Biochemist: The site on this Rhodospirillales phosphoribosyl-ATP pyrophosphatase is mostly helical, with acidic side chains set among lysines, arginines and hydrophobic groups. How does a nanobody match such mixed chemistry?

The target is: MGSQKNQPALEKLCQIIEERQRASTNTSYTASLLTKGTAKIGAKVTEEAEEVVFAALDEGSDALIRESADLLYHLCVLWVDQGIKLDDIWSELSSREGVSGLVEKSSRPKKGNES

The starting nanobody is: QVQLQESGGGLVQAGGSLRLSCAASGGTISTYAMAWFRQAPGKAREFAAGIKRSGRSTDYEDSVKGRFTISRDNAKNTMYLQMNSLKPEDTAVYYCAASRSASFGGIDFSGEESYWGKGTQVTVSS

In silico complex, binder last:
């Protein structure tokens, strides 16, 4: 049971970012960004979203893929900064697939009966 | 295989300027994010400045912001670091790095996506 099998790259990325947060050093860009705090991290998320759009409009698929990965990276940094787990994001997305009106799902956090 | 070579280091008095170059060979850098890291005596290597492949997005460590300017000339396959108002605490070995990752964080990860130069010494005397 020791080897990784099909572990999602995004989950692994978020785990690495959490490790950098615990290290509390400026030896990497990730650690430096986490030290600077939420406003700086948020600005980077916005900047990367703009780069994604620019890549889609003016550069092509390879650039779009790379900028999309960078946006996801910065989103992961923001989640780690705020104590949000990737599973929280997946749970929110999953709740939208089978329920009209997100309000009903939000009002029942303890997983009500499913039929 | 991309190979990176830094140049332009040396001894300079405080308040002075230097321009570092990072020339790439064995491949083009136009599709790479690039960065300068520095390692002061007795300290860990740290990010100093980064630039995305288009040149439109840059980031700087706070201690160099406003004094250092990173740039790239893809036609010459070269990245630059203009260092102005140098201080003794800027004394370090400066390394250039390149990564296919659009994120500067990708350069910090080991692996086949990242390439590093051998470094150039910058010494700032008071």
């Amino acid at each position: 049971m020791g080897s990784q099998k099909n572990q999602p790259a995004l989950e692994k990325l978020c785990q690495i970012i959490e490790e950098r947060q615990r290290a509390s050093t400026n030896t990497s860009y990730t650690a430096s960004l986490l030290t600077k705090g939420t406003a700086k991290i948020g600005a980077k998320v916005t900047e990367e979203a703009e780069e994604v759009v620019f890549a889609a409009l003016d550069e092509g698929s390879d650039a779009l893929i790379r900028e999309s990965a960078d946006l996801l990276y910065h989103l992961c940094v923001l989640w780690v900064d705020q104590g949000i787990k990737l599973d929280d994001i997946w749970s929110e997305l999953s709740s939208r697939e089978g329920v009209s009106g997100l309000v009903e799902k939000s009002s029942r956090p303890k997983k009500g009966n499913e039929s | 295989q991309v190979q990176l070579q830094e140049s332009g280091g040396g001894l300079v008095q405080a308040g002075g300027s230097l321009r570092l170059s990072c020339a790439a060979s064995g491949g083009t850098i136009s599709t790479y994010a690039m960065a300068w890291f520095r390692q002061a005596p007795g300290k860990a290597r740290e990010f100093a400045a980064g630039i995305k492949r288009s040149g439109r997005s840059t980031d700087y460590e706070d201690s160099v912001k406003g004094r250092f300017t990173i740039s790239r000339d893809n036609a010459k396959n070269t990245m630059y670091l203009q260092m102005n108002s140098l201080k003794p605490e800027d004394t370090a070995v400066y390394y250039c790095a390149a990564s296919r990752s659009a994120s500067f964080g990708g350069i910090d990860f080991s692996g086949e996506e990242s390439y590093w130069g051998k470094g150039t010494q910058v010494t700032v005397s008071s």

Structural biologist: Every structure and outcome here is a prediction, untested by experiment. Initially, CDR2 meets the target's charged residues, while CDR3 lies against target Y29, D70 and Y73. Numbering is sequential, without an antibody scheme, and residues are the binder's unless marked as the target's. Each candidate is compared with its parent, the best design so far.

Biochemist: Is S103F/I107G a stronger or weaker binder than the parent?

Structural biologist: Neither; it is predicted to be about on par, so the parent stays. In CDR3, F103 keeps target Y73 and adds target Y29, but loses serine's backbone hydrogen bond to target D70, perhaps an even trade. Position 107 has no steady contact either way.

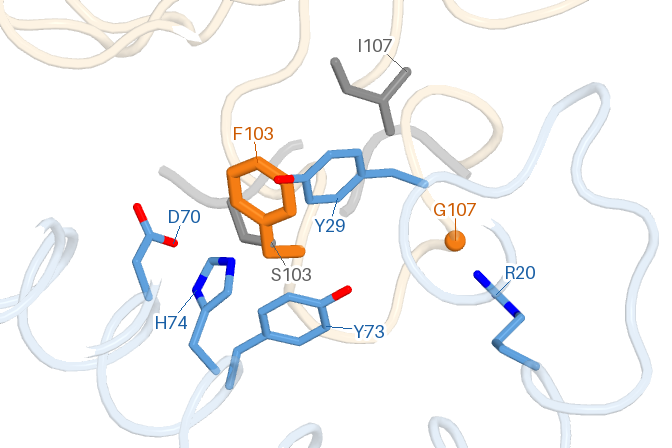
S103F/I107G near target Y29, D70 and Y73, with old side chains gray, new ones orange and target residues blue. Throughout, dashed lines are the polar contacts of just the one model drawn; only those that persist from model to model count as bonds in the text.

Biochemist: Does S57Y help, hurt or do neither?

Structural biologist: It hurts predicted binding. S57 in CDR2 hydrogen-bonds to target E47, but the tyrosine candidate cannot be placed reliably, so contacts offer no explanation.

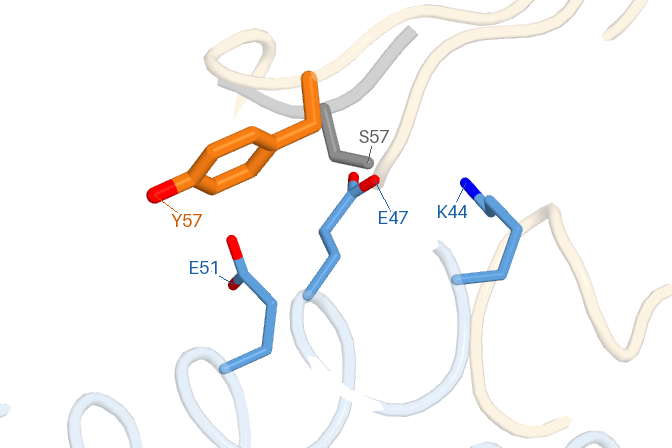
S57Y laid onto the parent's pose, near target K44, E47 and E51.

Biochemist: Does binding go down after G55D/S57Y/S103F?

Structural biologist: No, it is expected to stay level, and the parent remains. Y57 exchanges target E47 for E51 and E67, F103 rests against target A69, D70 and Y73, and position 55 still makes no lasting contact.

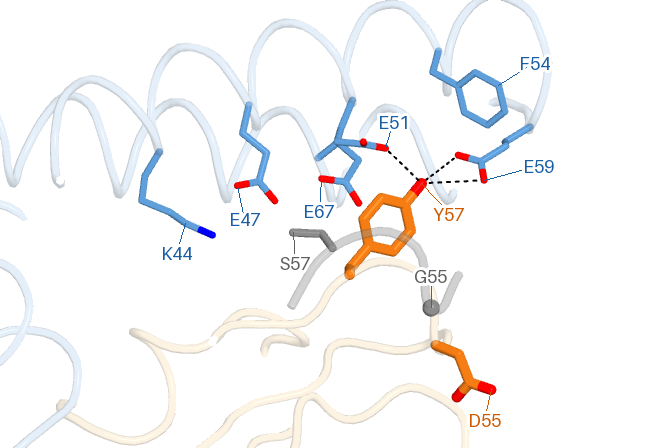
G55D and S57Y near target E47, E51 and E67.

Biochemist: Any binding penalty from A102S/F104Y/F109E?

Structural biologist: None; it's a large predicted bonus, and this becomes the parent. S102 adds a backbone hydrogen bond to target D70, and Y104 keeps the packing against target Y29. Unlike F109, E109 reaches target I16, though near the like-charged target E19. The binder shifts, R53 replacing K52 as salt-bridge partner of target D70. No single mutation can take the credit.

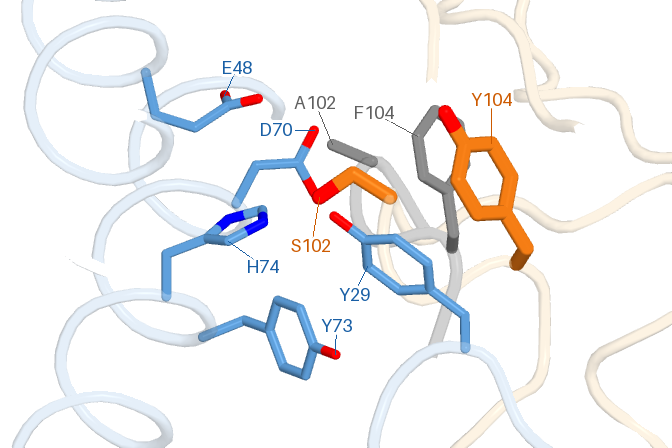
A102S and F104Y near target Y29 and D70, with the old binder laid onto the new pose.

Biochemist: Is S103F/G105R/I107G stronger or weaker than this parent?

Structural biologist: Far weaker, by prediction. In this parent, I107 nestles against target L13, I16 and Y73, a hydrophobic patch that glycine abandons. The pose moves, and the new contacts of F103 with target L13 and R105 with target Y29 apparently cannot compensate.

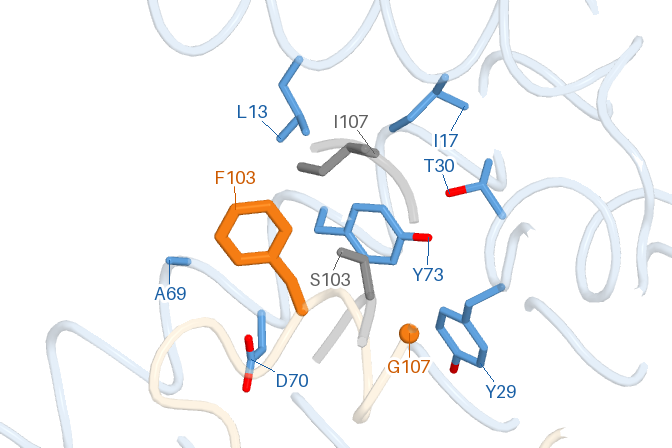
S103F and I107G near target L13, Y29 and Y73.

Biochemist: Rate S103F alone: helpful, harmful or neutral?

Structural biologist: Very harmful to modelled binding. Phenylalanine keeps target Y73 and adds target L13, but the binder shifts, I107 loses target I16, and G106 loses its backbone hydrogen bond to target R20. The ring probably displaces its neighbours.

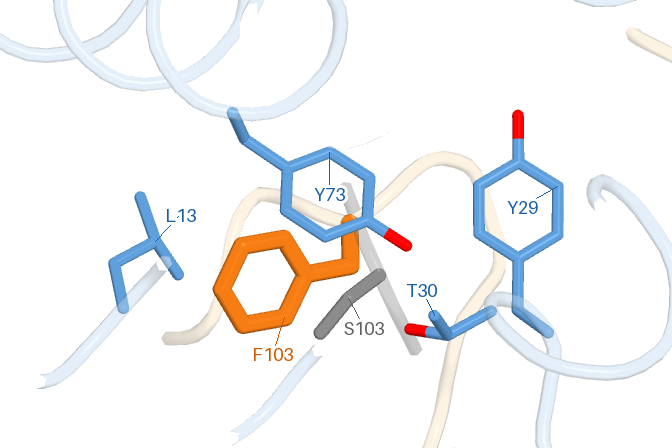
S103F near target L13 and Y73.

Biochemist: Does binding fall with S57Y/Y104G?

Structural biologist: Yes, predicted binding falls. Y57 trades serine's hydrogen bonds to target K44 and E47 for one to target E50. Glycine leaves target Y29, as does framework F47 in the shifted pose, so lost aromatic packing is a plausible cause.

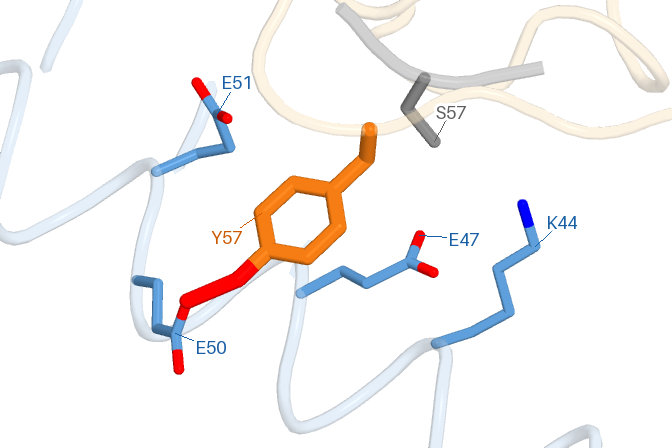
S57Y near target K44, E47 and E50.

Biochemist: Is there a penalty for S57Y/S103F/I107G?

Structural biologist: Yes, a computed penalty. Y57 hydrogen-bonds to target E50 and F103 stays against target Y73, but G107 gives up the hydrophobic patch and only grazes target T27, which may account for it.

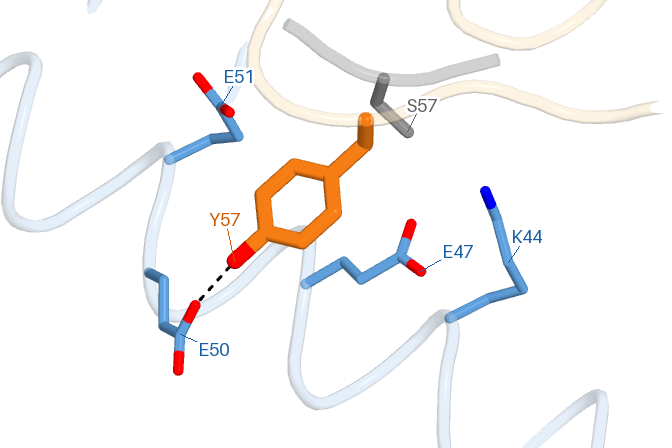
S57Y near target E47, E50 and E51.

Biochemist: Does G105R/I107G make a stronger or weaker binder?

Structural biologist: A much weaker one, in the model. The patch is vacated again, and position 105, previously without steady contacts, now meets target Y29 and puts positive charge near target K36. The binder moves, breaking the salt bridge from R56 to target E59.

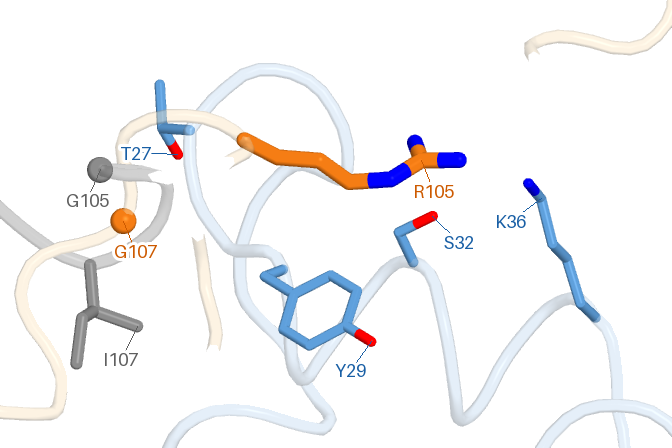
G105R/I107G near target Y29 and K36, with the old binder laid onto the new pose.

Biochemist: Does I107G/E109M help, hurt or change nothing?

Structural biologist: It is predicted to hurt. Methionine keeps target I16 and removes the charge near target E19. G107 makes a backbone hydrogen bond to target R20 in an altered pose, but that seems a poor substitute for isoleucine's packing.

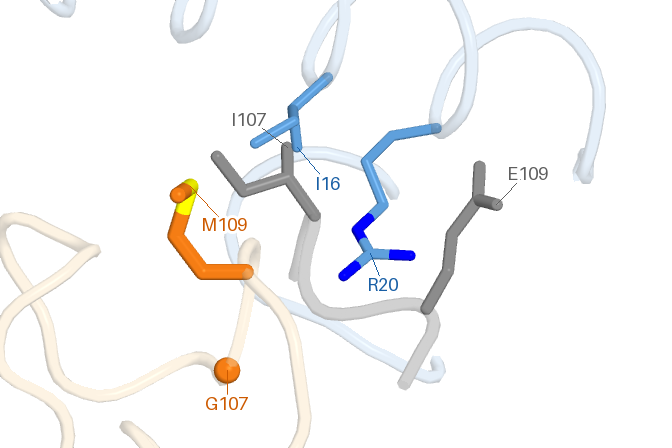
I107G/E109M near target I16 and R20, with the old binder laid onto the new pose.

Biochemist: Does binding drop with S57Y alone on the current parent?

Structural biologist: No, predicted binding rises instead, and this becomes the parent. Replacing serine's hydrogen bonds to target K44 and E47, tyrosine lies along target E47 and E51 and hydrogen-bonds to target E50. R53 gains a salt bridge to target E59 while losing one to target D70. The same mutation hurts the starting design, so its value apparently depends on the CDR3 changes.

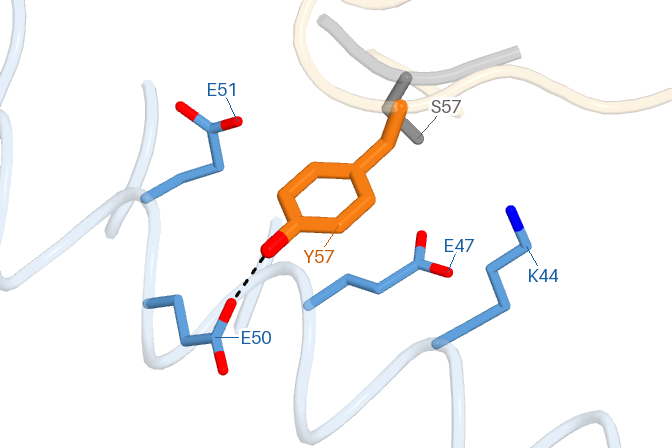
S57Y near target K44, E47, E50 and E51.

Biochemist: Any binding cost to G106D/I107V?

Structural biologist: None; it's a predicted gain, and both mutations carry forward. D106 keeps glycine's backbone hydrogen bond to target R20, adds a salt bridge to it, and hydrogen-bonds to target S28 and T30. Valine still covers target L13, I16 and Y73. The carboxylate looks like the contributor, though it is not isolated here.

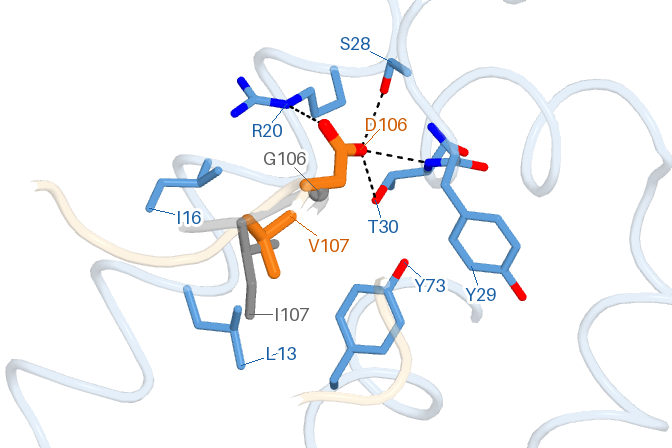
G106D/I107V near target L13, I16, R20, S28, T30 and Y73.

Biochemist: Is T31I/S101H/Y104W stronger or weaker?

Structural biologist: Far weaker, as modelled. In CDR1, I31 only brushes target R66, where threonine packs. H101, like serine, hardly reaches target D70, and W104 keeps target Y29. S102 loses its packing against target D70, but such modest changes don't fully explain the drop.

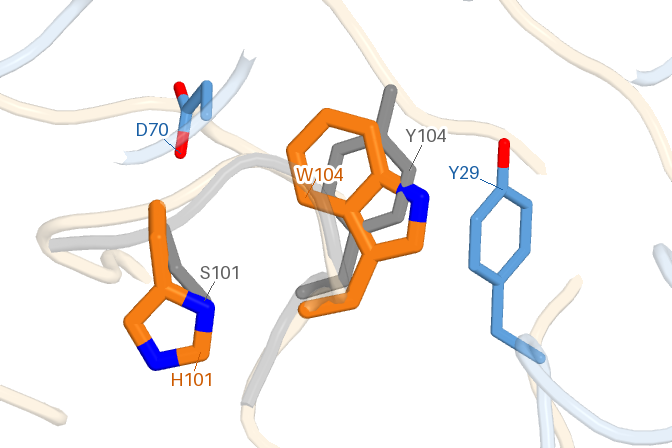
S101H and Y104W near target Y29 and D70.

Biochemist: How does G105R/D106G rate: helpful, harmful or neutral?

Structural biologist: Very harmful, by prediction. G106 loses the whole polar network with target R20, S28 and T30, and R105 finds no steady partner. As the binder shifts, F47 comes off target Y29.

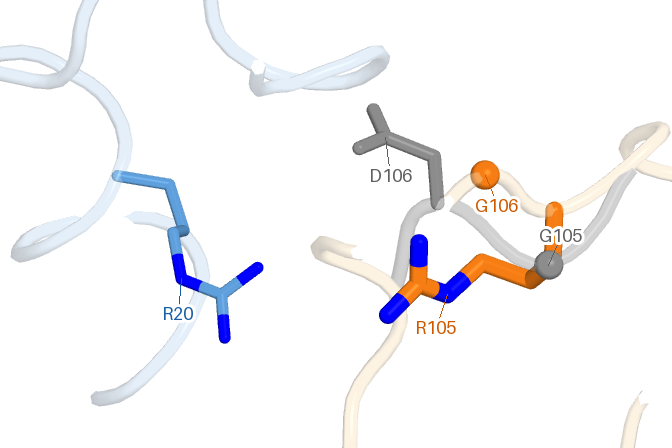
G105R/D106G near target R20, with the old binder laid onto the new pose.

Biochemist: Does binding go down with R53H/D106R/V107I?

Structural biologist: Yes, computed binding goes down. H53 makes hydrogen bonds where arginine has salt bridges to target E59 and E67. R106 leaves target R20 for target Y29, plausibly through charge repulsion, and in the changed pose I107 retains only target Y73.

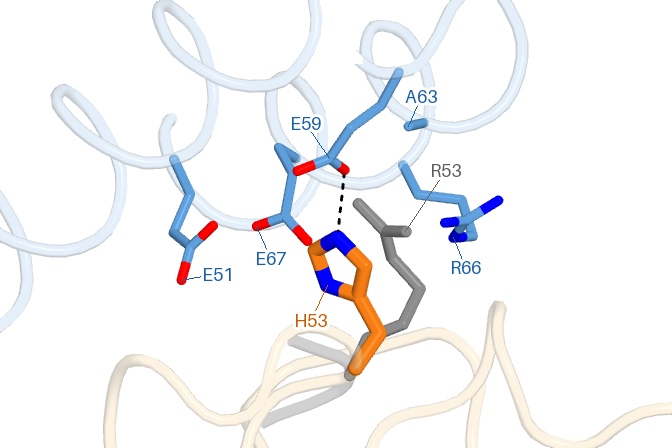
R53H near target E59, A63 and E67.

Biochemist: Any penalty from R56N/D59K/S103I?

Structural biologist: Yes, a large predicted one, with no dependable pose. In the parent, R56 pairs with target E51 and E59, D59 pairs with target K44, and S103 sits against target Y73. Removing one charge and reversing another could spoil that pairing, and bulk at 103 may also matter.

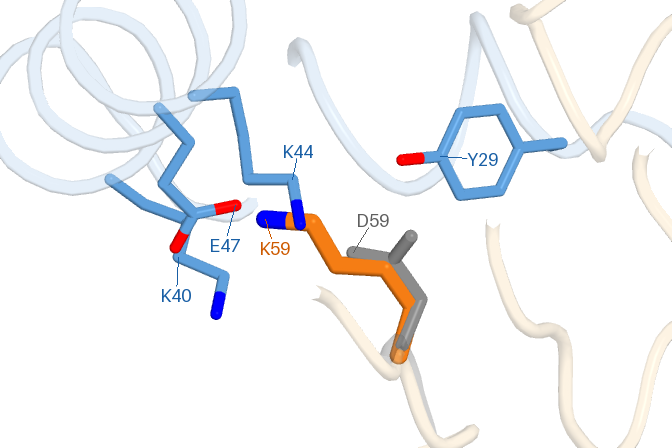
D59K laid onto the parent's pose, near target Y29, K40 and K44.

Biochemist: Is Y57S/D106G/E109F stronger or weaker than the parent?

Structural biologist: It is expected to be far weaker. These reversions remove the tyrosine beside target E50 and the carboxylate at target R20, whereas E109 only skims target K12 and I16. The candidate's placement is too uncertain to describe new contacts.

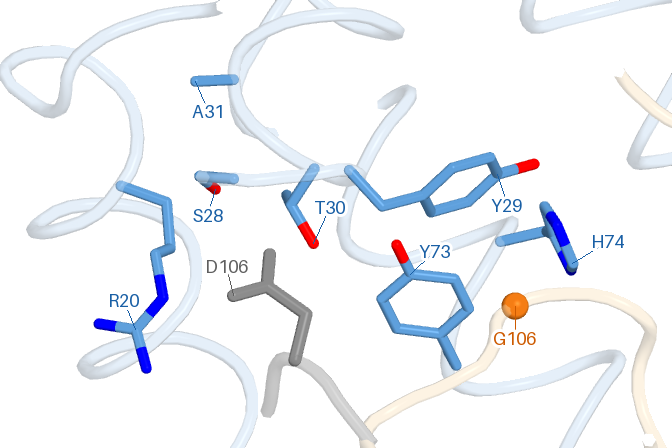
D106G laid onto the parent's pose, near target R20, S28 and T30.

Biochemist: Which design is best overall?

Structural biologist: The one carrying S57Y/A102S/F104Y/G106D/I107V/F109E. It is predicted to bind far better than the start, with moderate confidence in its interface.

Its sequence is: QVQLQESGGGLVQAGGSLRLSCAASGGTISTYAMAWFRQAPGKAREFAAGIKRSGRYTDYEDSVKGRFTISRDNAKNTMYLQMNSLKPEDTAVYYCAASRSSSYGDVDESGEESYWGKGTQVTVSS

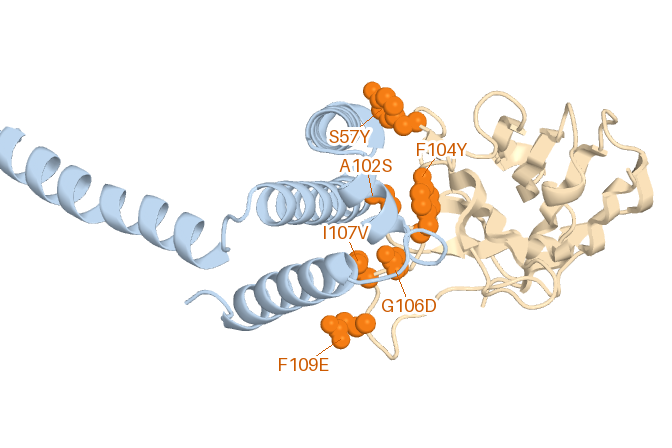
The final complex, with the target pale blue, the binder pale orange and side chains that differ from the start as orange spheres.

Biochemist: So what does this target want from a binder?

Structural biologist: In CDR3, the predictions favor aspartate at 106 for target R20, S28 and T30, and valine or isoleucine at 107 for target L13, I16 and Y73. They also favor small residues at 102 and 103, beside target D70 and Y73, and tyrosine at 104, which shares target Y29 with F47. In CDR2, they favor K52, R53 and R56 facing the target's glutamates, D59 facing target K44 and, once CDR3 is remodelled, tyrosine at 57.

In this pose they argue against phenylalanine at 103. From combined mutations only, they also discourage glycine at 104 or 107, arginine at 105, losing the acid at 106, and removing or reversing CDR2's paired charges.